Side-chain swaps in an antibody Fv against a DUF4351 protein

The target was a DUF4351 domain-containing protein from Desulfurococcaceae.

Target sequence: MRKLLTEYRLYFDKNGVLNSEGRKLLEEMLRFLIYEHPEYKPLASKTRKEPTLSNVIKLAEVFMSLEEVEELLSQNF

Starting Fv, with VH and VL each numbered sequentially: VH: EVQLLQSGAELVRPGALVKLSCKASGFTSNIKGFHWVKQRPEQGLEWFGWIIPVPGLAIYDPKFQGKASITADTSSNTAYLQLSSLTSEDTAVYYCAGVDPNFVGMAYWGQGTSVTVSS VL: DVLMTQTPLSLPVSLGDQASISCRSSQSLLQPNGINYLEWYLQKPGQSPKLLIYKASNRFSGVPDRFSGSGSGTDFTLKISRVEAEDLGVYYCFQRSQVHSTFGGGTKLEIK

This is the structural model for those sequences.
Amino acid sequence: MRKLLTEYRLYFDKNGVLNSEGRKLLEEMLRFLIYEHPEYKPLASKTRKEPTLSNVIKLAEVFMSLEEVEELLSQNF
Amino acid sequence: EVQLLQSGAELVRPGALVKLSCKASGFTSNIKGFHWVKQRPEQGLEWFGWIIPVPGLAIYDPKFQGKASITADTSSNTAYLQLSSLTSEDTAVYYCAGVDPNFVGMAYWGQGTSVTVSS
Amino acid sequence: DVLMTQTPLSLPVSLGDQASISCRSSQSLLQPNGINYLEWYLQKPGQSPKLLIYKASNRFSGVPDRFSGSGSGTDFTLKISRVEAEDLGVYYCFQRSQVHSTFGGGTKLEIK
């Protein structure tokens, strides 16, 4: 999750949708999430179908605060 | 001291397009993102959307998806709100607000830009 | 999306009174780190909004100590211990716990 947010340019297109590399990372993360927390299957399904920044952030909020998400997105190095 | 200066008032016709600007000055590295907030005459505040200048992607309230485009220019520390297909429902004051460096909230507010849509 | 409901819509007071404004969210604002990202803003007539309270209970810089925020989860309160003329205006709660942030409908603090 952190890598998707800190390296946004590598994983999202100009429309804020995950590219193929970003979808690969998403799938790895979803396998772990669903195993530990099967109650998030609906959110996982929606994110697969619509891999937008908003849906990725909703997924990230399972493990981190929106403040942490905002901090990761605003990093510049 | 961070200051947000918004572009001037707009009087436009229905169906027109307008682009509003919000320029940050002072310690501009202190701004972690820009929010846009709409206020119709004698109405409450409505959150419109948010952008982080880098990587330059915006998140919108679903109600405004397709109506608005939020962009930023990192070289000038300026955020933009473009409104399309204007109707009387778009007549409002539009505020930009900047998030402080510690992410505590919208600490910096522009003066607002009045947009009037009249036939 | 999270619906934010403020009560009352209008709060007439005399100067020096205690005032209390309620904000209720349709979903819990409590985040995994134990923080509620709820904020309070004041908009005085003809002015831009100003941040008063962040993270439910912390006063922003320069905010007088007569303002206090409390609450957790879905129920939040802003209190003003002794209302002064400069406190008049419209108060908004605002949630930043969810990716799509939302304002409450506002509470107008006005003189009786």

All structures and binding outcomes described here were predicted by computer, and none was measured in an assay.

The first variant carried VL S101L, in CDR-L3, where the serine had no steady contact with the target. It ranked higher than the starting design and became the parent, the design on which further swaps were made. Leu101 only grazed target Leu66, but contacts shifted elsewhere. VH Trp50 gained a hydrogen bond to target Glu70, VH Ile52 packed against the same glutamate, and VH Ile59 met target Ile57. Meanwhile, VL Gln31 and Asn33 lost hydrogen bonds, and VL Arg96 lost its salt bridge to Glu70. The leucine may have helped by changing how the Fv sat on the target.

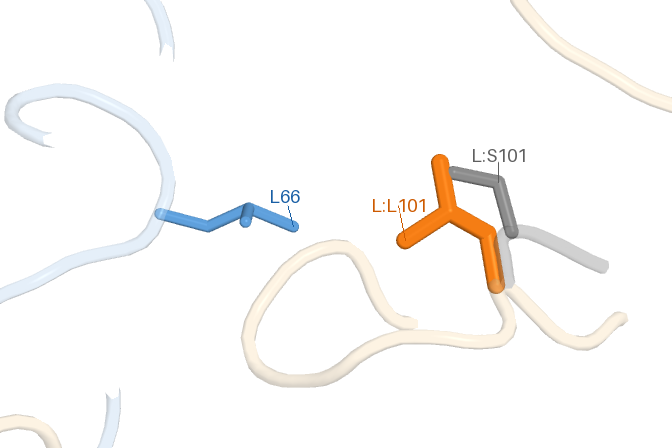
VL S101L beside target Leu66, with the old side chain in gray, the new one in orange and the target residue in blue. In every panel, a dashed line is a polar contact in that particular model; only those that persist from model to model count as bonds in the text.

In CDR-H2, VH L57I replaced a leucine that lay against target Tyr8, Leu53 and Leu73. The variant was superior by the score and took over as parent. The isoleucine kept Tyr8 and Leu73 but let go of Leu53. No new contact explained the gain, though branching nearer the backbone may have suited this hydrophobic patch.

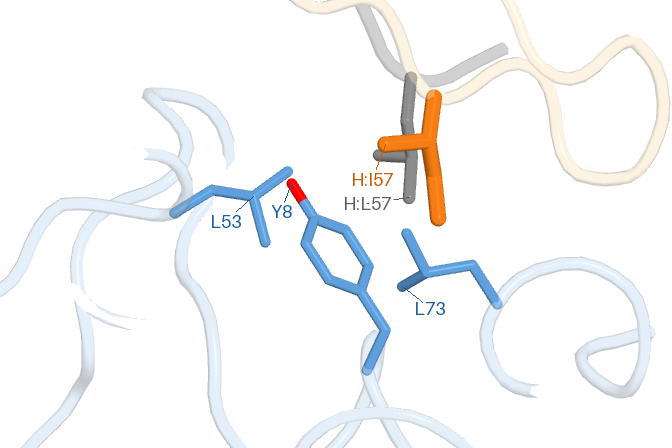
VH L57I with target Tyr8, Leu53 and Leu73.

VL S97R put a long, positive side chain in place of a CDR-L3 serine that brushed target Glu61 and Leu66. The ranking hardly moved, and the parent stayed. Arg97 hydrogen-bonded to the backbone of Glu61, and VL Gln31 gained bonds to the target backbone too. However, VL Pro32 came away from target Phe63 and Met64, and VL Tyr37 lost its hydrogen bond to target Glu67, so gains and losses probably cancelled.

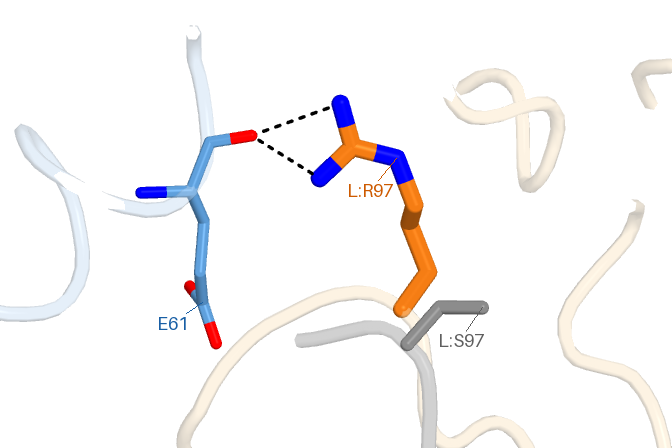
VL S97R with target Glu61.

Along the same loop, VL V99Y enlarged a valine that packed against target Ile57, Lys58 and Leu66 while its backbone hydrogen-bonded to Glu61. This variant ranked lower and was dropped. The tyrosine kept most of those contacts and added a hydrogen bond to target Glu70, but it lost Lys58, and VH Trp50 and Ile52 gave up interactions with Glu70. The ring may have been too bulky to fit without disturbing its neighbors.

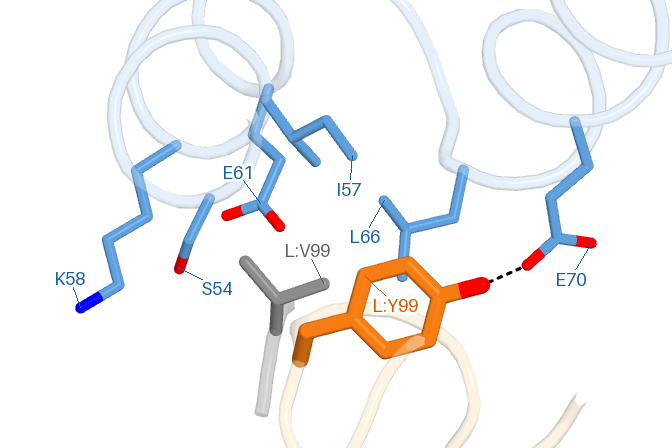
VL V99Y among target Ser54, Ile57, Lys58, Glu61, Leu66 and Glu70.

VL S97G removed the serine side chain at the edge of target Glu61 and Leu66. The result was about level with the parent, and the swap was not kept. Glycine made the same faint contacts. With both arginine and glycine tolerated, this side chain seemed to matter little.

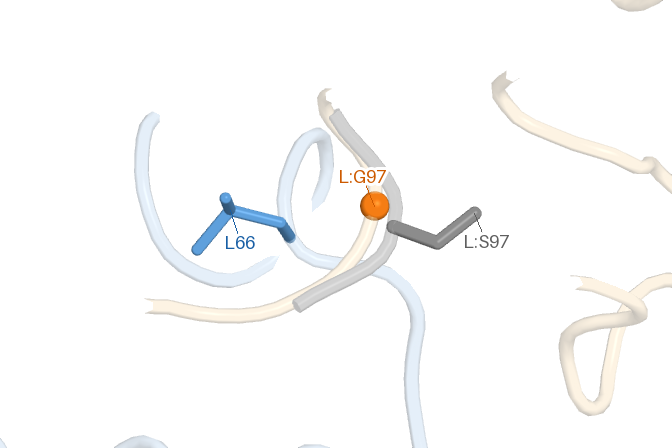
VL S97G with target Leu66.

Next door, VL R96L took the charge off a residue that now only skimmed target Leu66 and Glu70. It ranked about the same, leaving the parent in place. Leu96 still skimmed Leu66, and VH Phe103 gained packing there, while VH Trp50 lost its hydrogen bond to Glu70 and VH Ile59 lost target Leu53. The arginine was probably dispensable because its salt bridge had already gone.

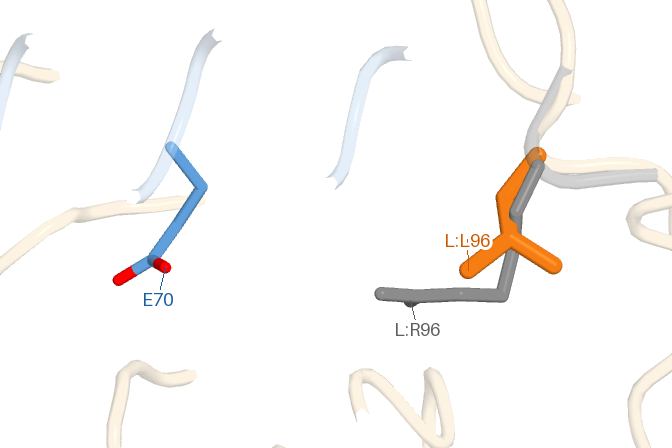
VL R96L with target Glu70.

VL Q98G stripped the side chain from a CDR-L3 glutamine that rested on target Glu61. The variant ranked far lower and was discarded. It could not be placed on the target with confidence, so there were no new contacts to read. Lost packing, a more flexible loop, or both could have been responsible.

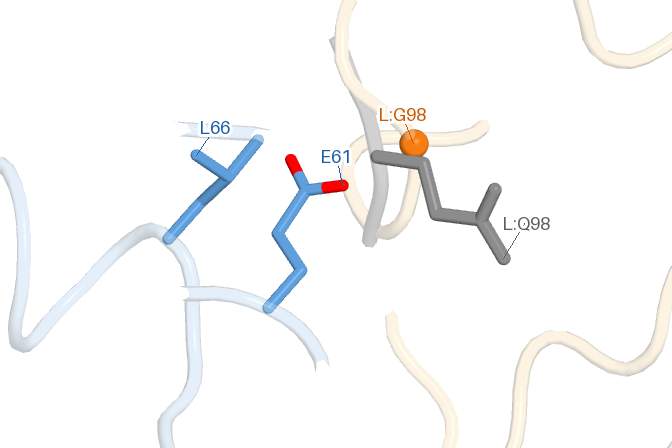
VL Q98G overlaid on the parent's pose, with target Glu61 and Leu66.

VL R96I returned to the arginine that lightly touched target Leu66 and Glu70. The score barely separated it from the parent, which was retained. The contacts changed much as they had with leucine, but VH Lys32 also formed a salt bridge with Glu70, and VL Pro32 lost target Met64. Again, the charge at VL position 96 appeared optional.

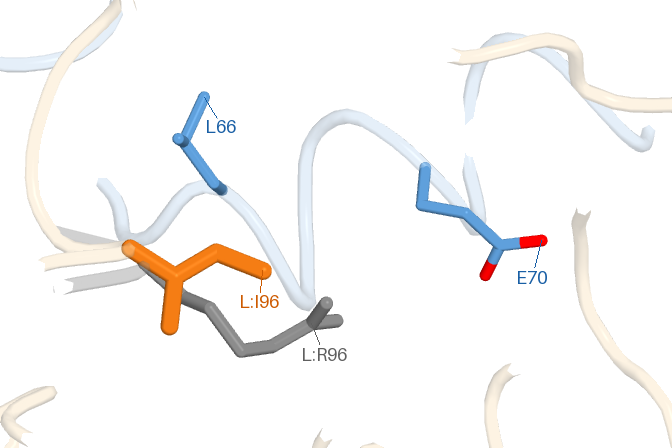
VL R96I with target Leu66 and Glu70.

In CDR-L1, VL Q31K replaced a glutamine that packed against target Ser65. It was inferior by the score and was set aside. The lysine kept Ser65 and added a hydrogen bond to the backbone of target Glu61. Across the interface, however, VH Ile52, Pro55 and Ile59 lost target Ser74, Asn76 and Leu53, respectively. The new bond may have come at the expense of CDR-H2 packing.

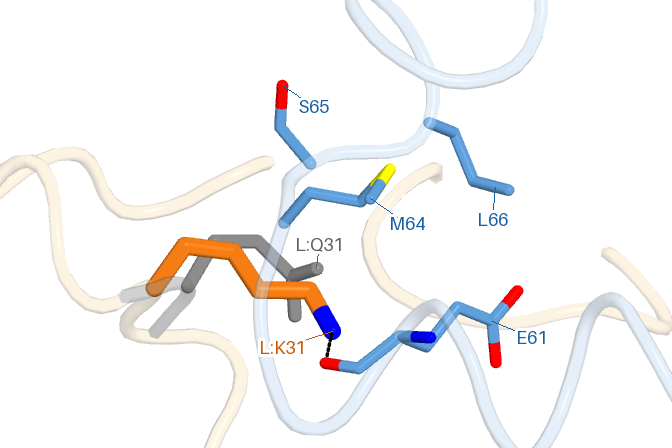
VL Q31K with target Glu61, Met64, Ser65 and Leu66.

Also in CDR-L1, VL N33I put a hydrophobic residue where an asparagine had made slight contact with target Ser65. This one ranked far lower and went no further. No reliable complex emerged, and so faint a contact did not explain the drop. Asparagine can adopt turn conformations that isoleucine resists, so the loop's shape may have suffered.

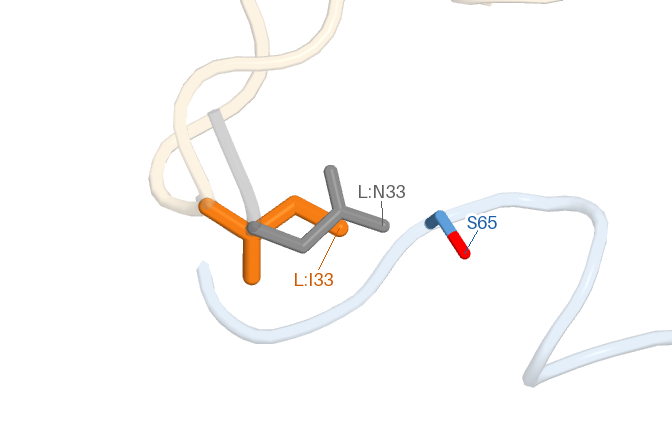
VL N33I overlaid on the parent's pose, with target Ser65.

VL L101P altered the leucine introduced earlier, which grazed target Leu66. The variant was far inferior by the score, and the leucine stayed. The prediction gave no dependable binding pose. Proline restricts the backbone and removes its amide hydrogen, which could have distorted CDR-L3.

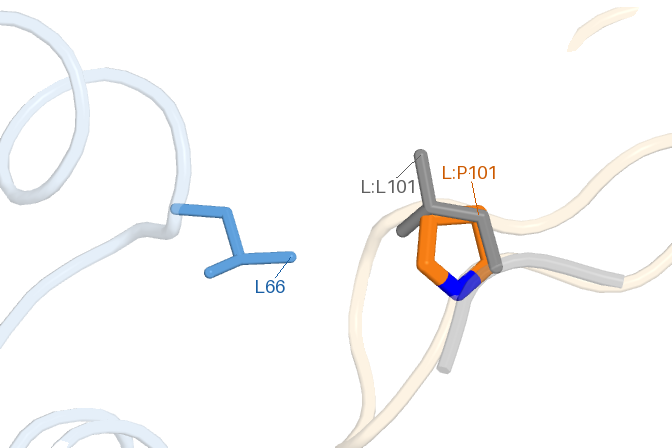
VL L101P overlaid on the parent's pose, with target Leu66.

VL L101Y exchanged that same leucine, at the fringe of target Leu66, for an aromatic ring. It too ranked far lower and was rejected. Its placement on the target was uncertain. Since leucine outranked serine, proline and tyrosine, the position seemed to favor moderate hydrophobic bulk on an ordinary backbone.

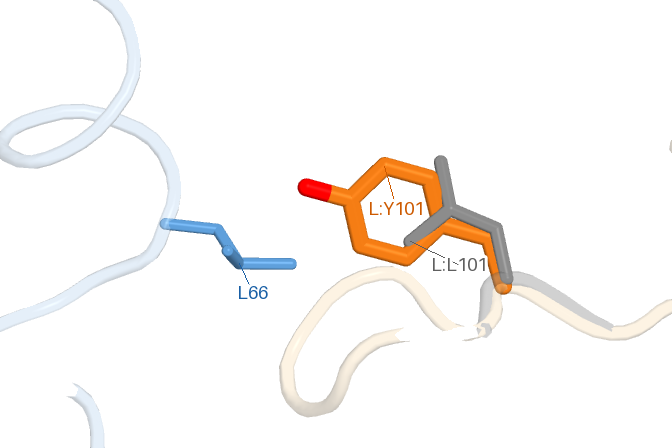
VL L101Y overlaid on the parent's pose, with target Leu66.

In CDR-H3, VH F103S removed a ring that lay across target Glu67 and Glu71. The ranking was essentially unchanged, so the parent remained. The serine made no lasting contact, but neighboring VH Val104 now packed against Glu67, perhaps making up for the loss.

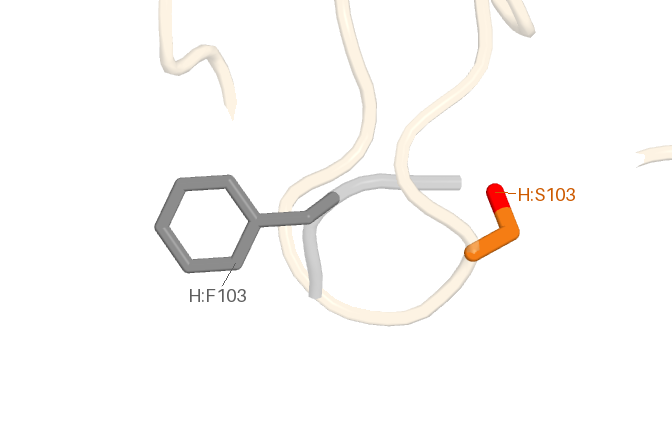
VH F103S with the parent overlaid on the variant's pose, and no target residue near enough to draw.

VL V99D introduced a negative charge at the valine that touched target Ile57, Lys58 and Leu66 and bonded through its backbone to Glu61. It ranked far below the parent and was abandoned. No trustworthy pose was found. Although Lys58 offered an opposite charge, a carboxylate was probably costly to bury beside two hydrophobic residues and a glutamate.

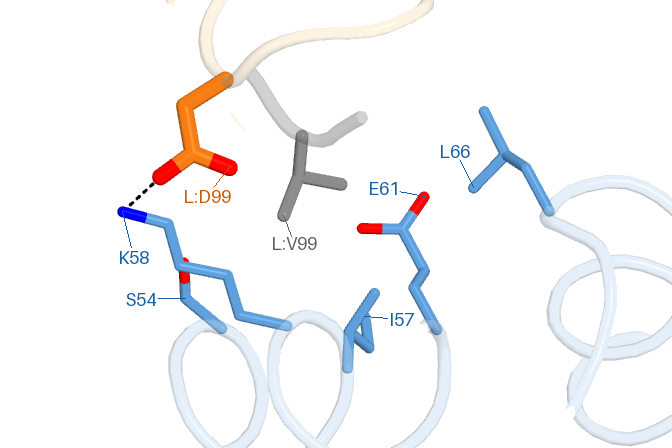
VL V99D with target Ser54, Ile57, Lys58, Glu61 and Leu66.

VL V99L gave the same site, facing target Ile57, Lys58 and Leu66, a side chain one carbon larger than valine. The variant ranked higher and was kept. Leu99 preserved all the valine's contacts, including the backbone bond to target Glu61, and also reached target Ser54. Beside it, VL His100 gained packing and a hydrogen bond with Lys58, although VH Ile59 lost target Leu53 and VL Pro32 lost target Met64. Leucine probably filled the site more fully without tyrosine's bulk or aspartate's charge.

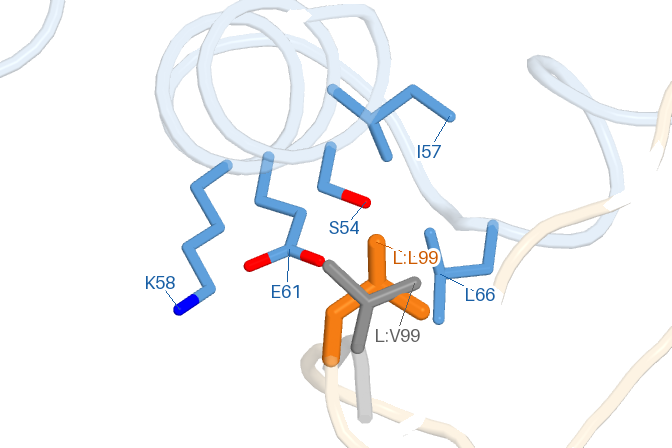
VL V99L with target Ser54, Ile57, Lys58, Glu61 and Leu66.

The best design combined VH L57I with VL V99L/S101L. It ranked far higher than the start, and its interface was predicted with moderate confidence.

Final sequence: VH: EVQLLQSGAELVRPGALVKLSCKASGFTSNIKGFHWVKQRPEQGLEWFGWIIPVPGIAIYDPKFQGKASITADTSSNTAYLQLSSLTSEDTAVYYCAGVDPNFVGMAYWGQGTSVTVSS VL: DVLMTQTPLSLPVSLGDQASISCRSSQSLLQPNGINYLEWYLQKPGQSPKLLIYKASNRFSGVPDRFSGSGSGTDFTLKISRVEAEDLGVYYCFQRSQLHLTFGGGTKLEIK

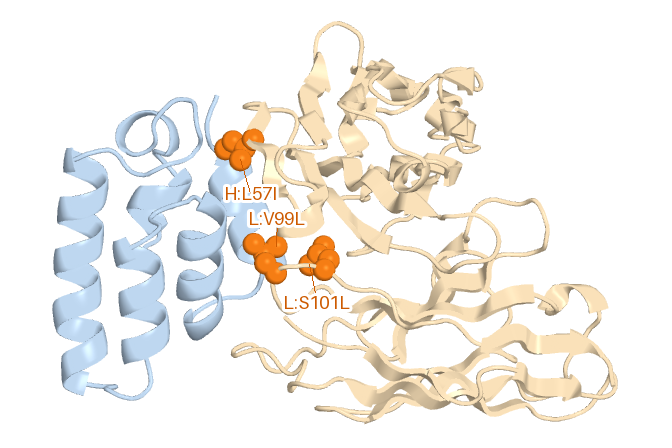
The final complex, with the target in pale blue, the binder in pale orange, and the VH L57I and VL V99L/S101L side chains as orange spheres.

Overall, the predictions favored medium-sized aliphatic side chains against this target's helices: leucine at VL 99 over target Ser54, Ile57, Lys58 and Leu66, leucine at VL 101 in apparent support, and isoleucine at VH 57 against target Tyr8 and Leu73. VH Trp50, Ile52 and Ile59 extended the packing. Polar partners met the target's charges in the final model, with VL Tyr37 and Lys55 at target Glu67, VH Lys32 at target Glu71, and VL Asp1 and His100 at target Lys58, though no swap tested them.

The predictions also favored keeping VL Gln31, Asn33 and Gln98, whereas VL 96, VL 97 and VH 103 tolerated the swaps tried. They disfavored aspartate or tyrosine at VL 99 and proline or tyrosine at VL 101. A new hydrogen bond from the swapped residue was not enough to lift a variant when packing elsewhere gave way.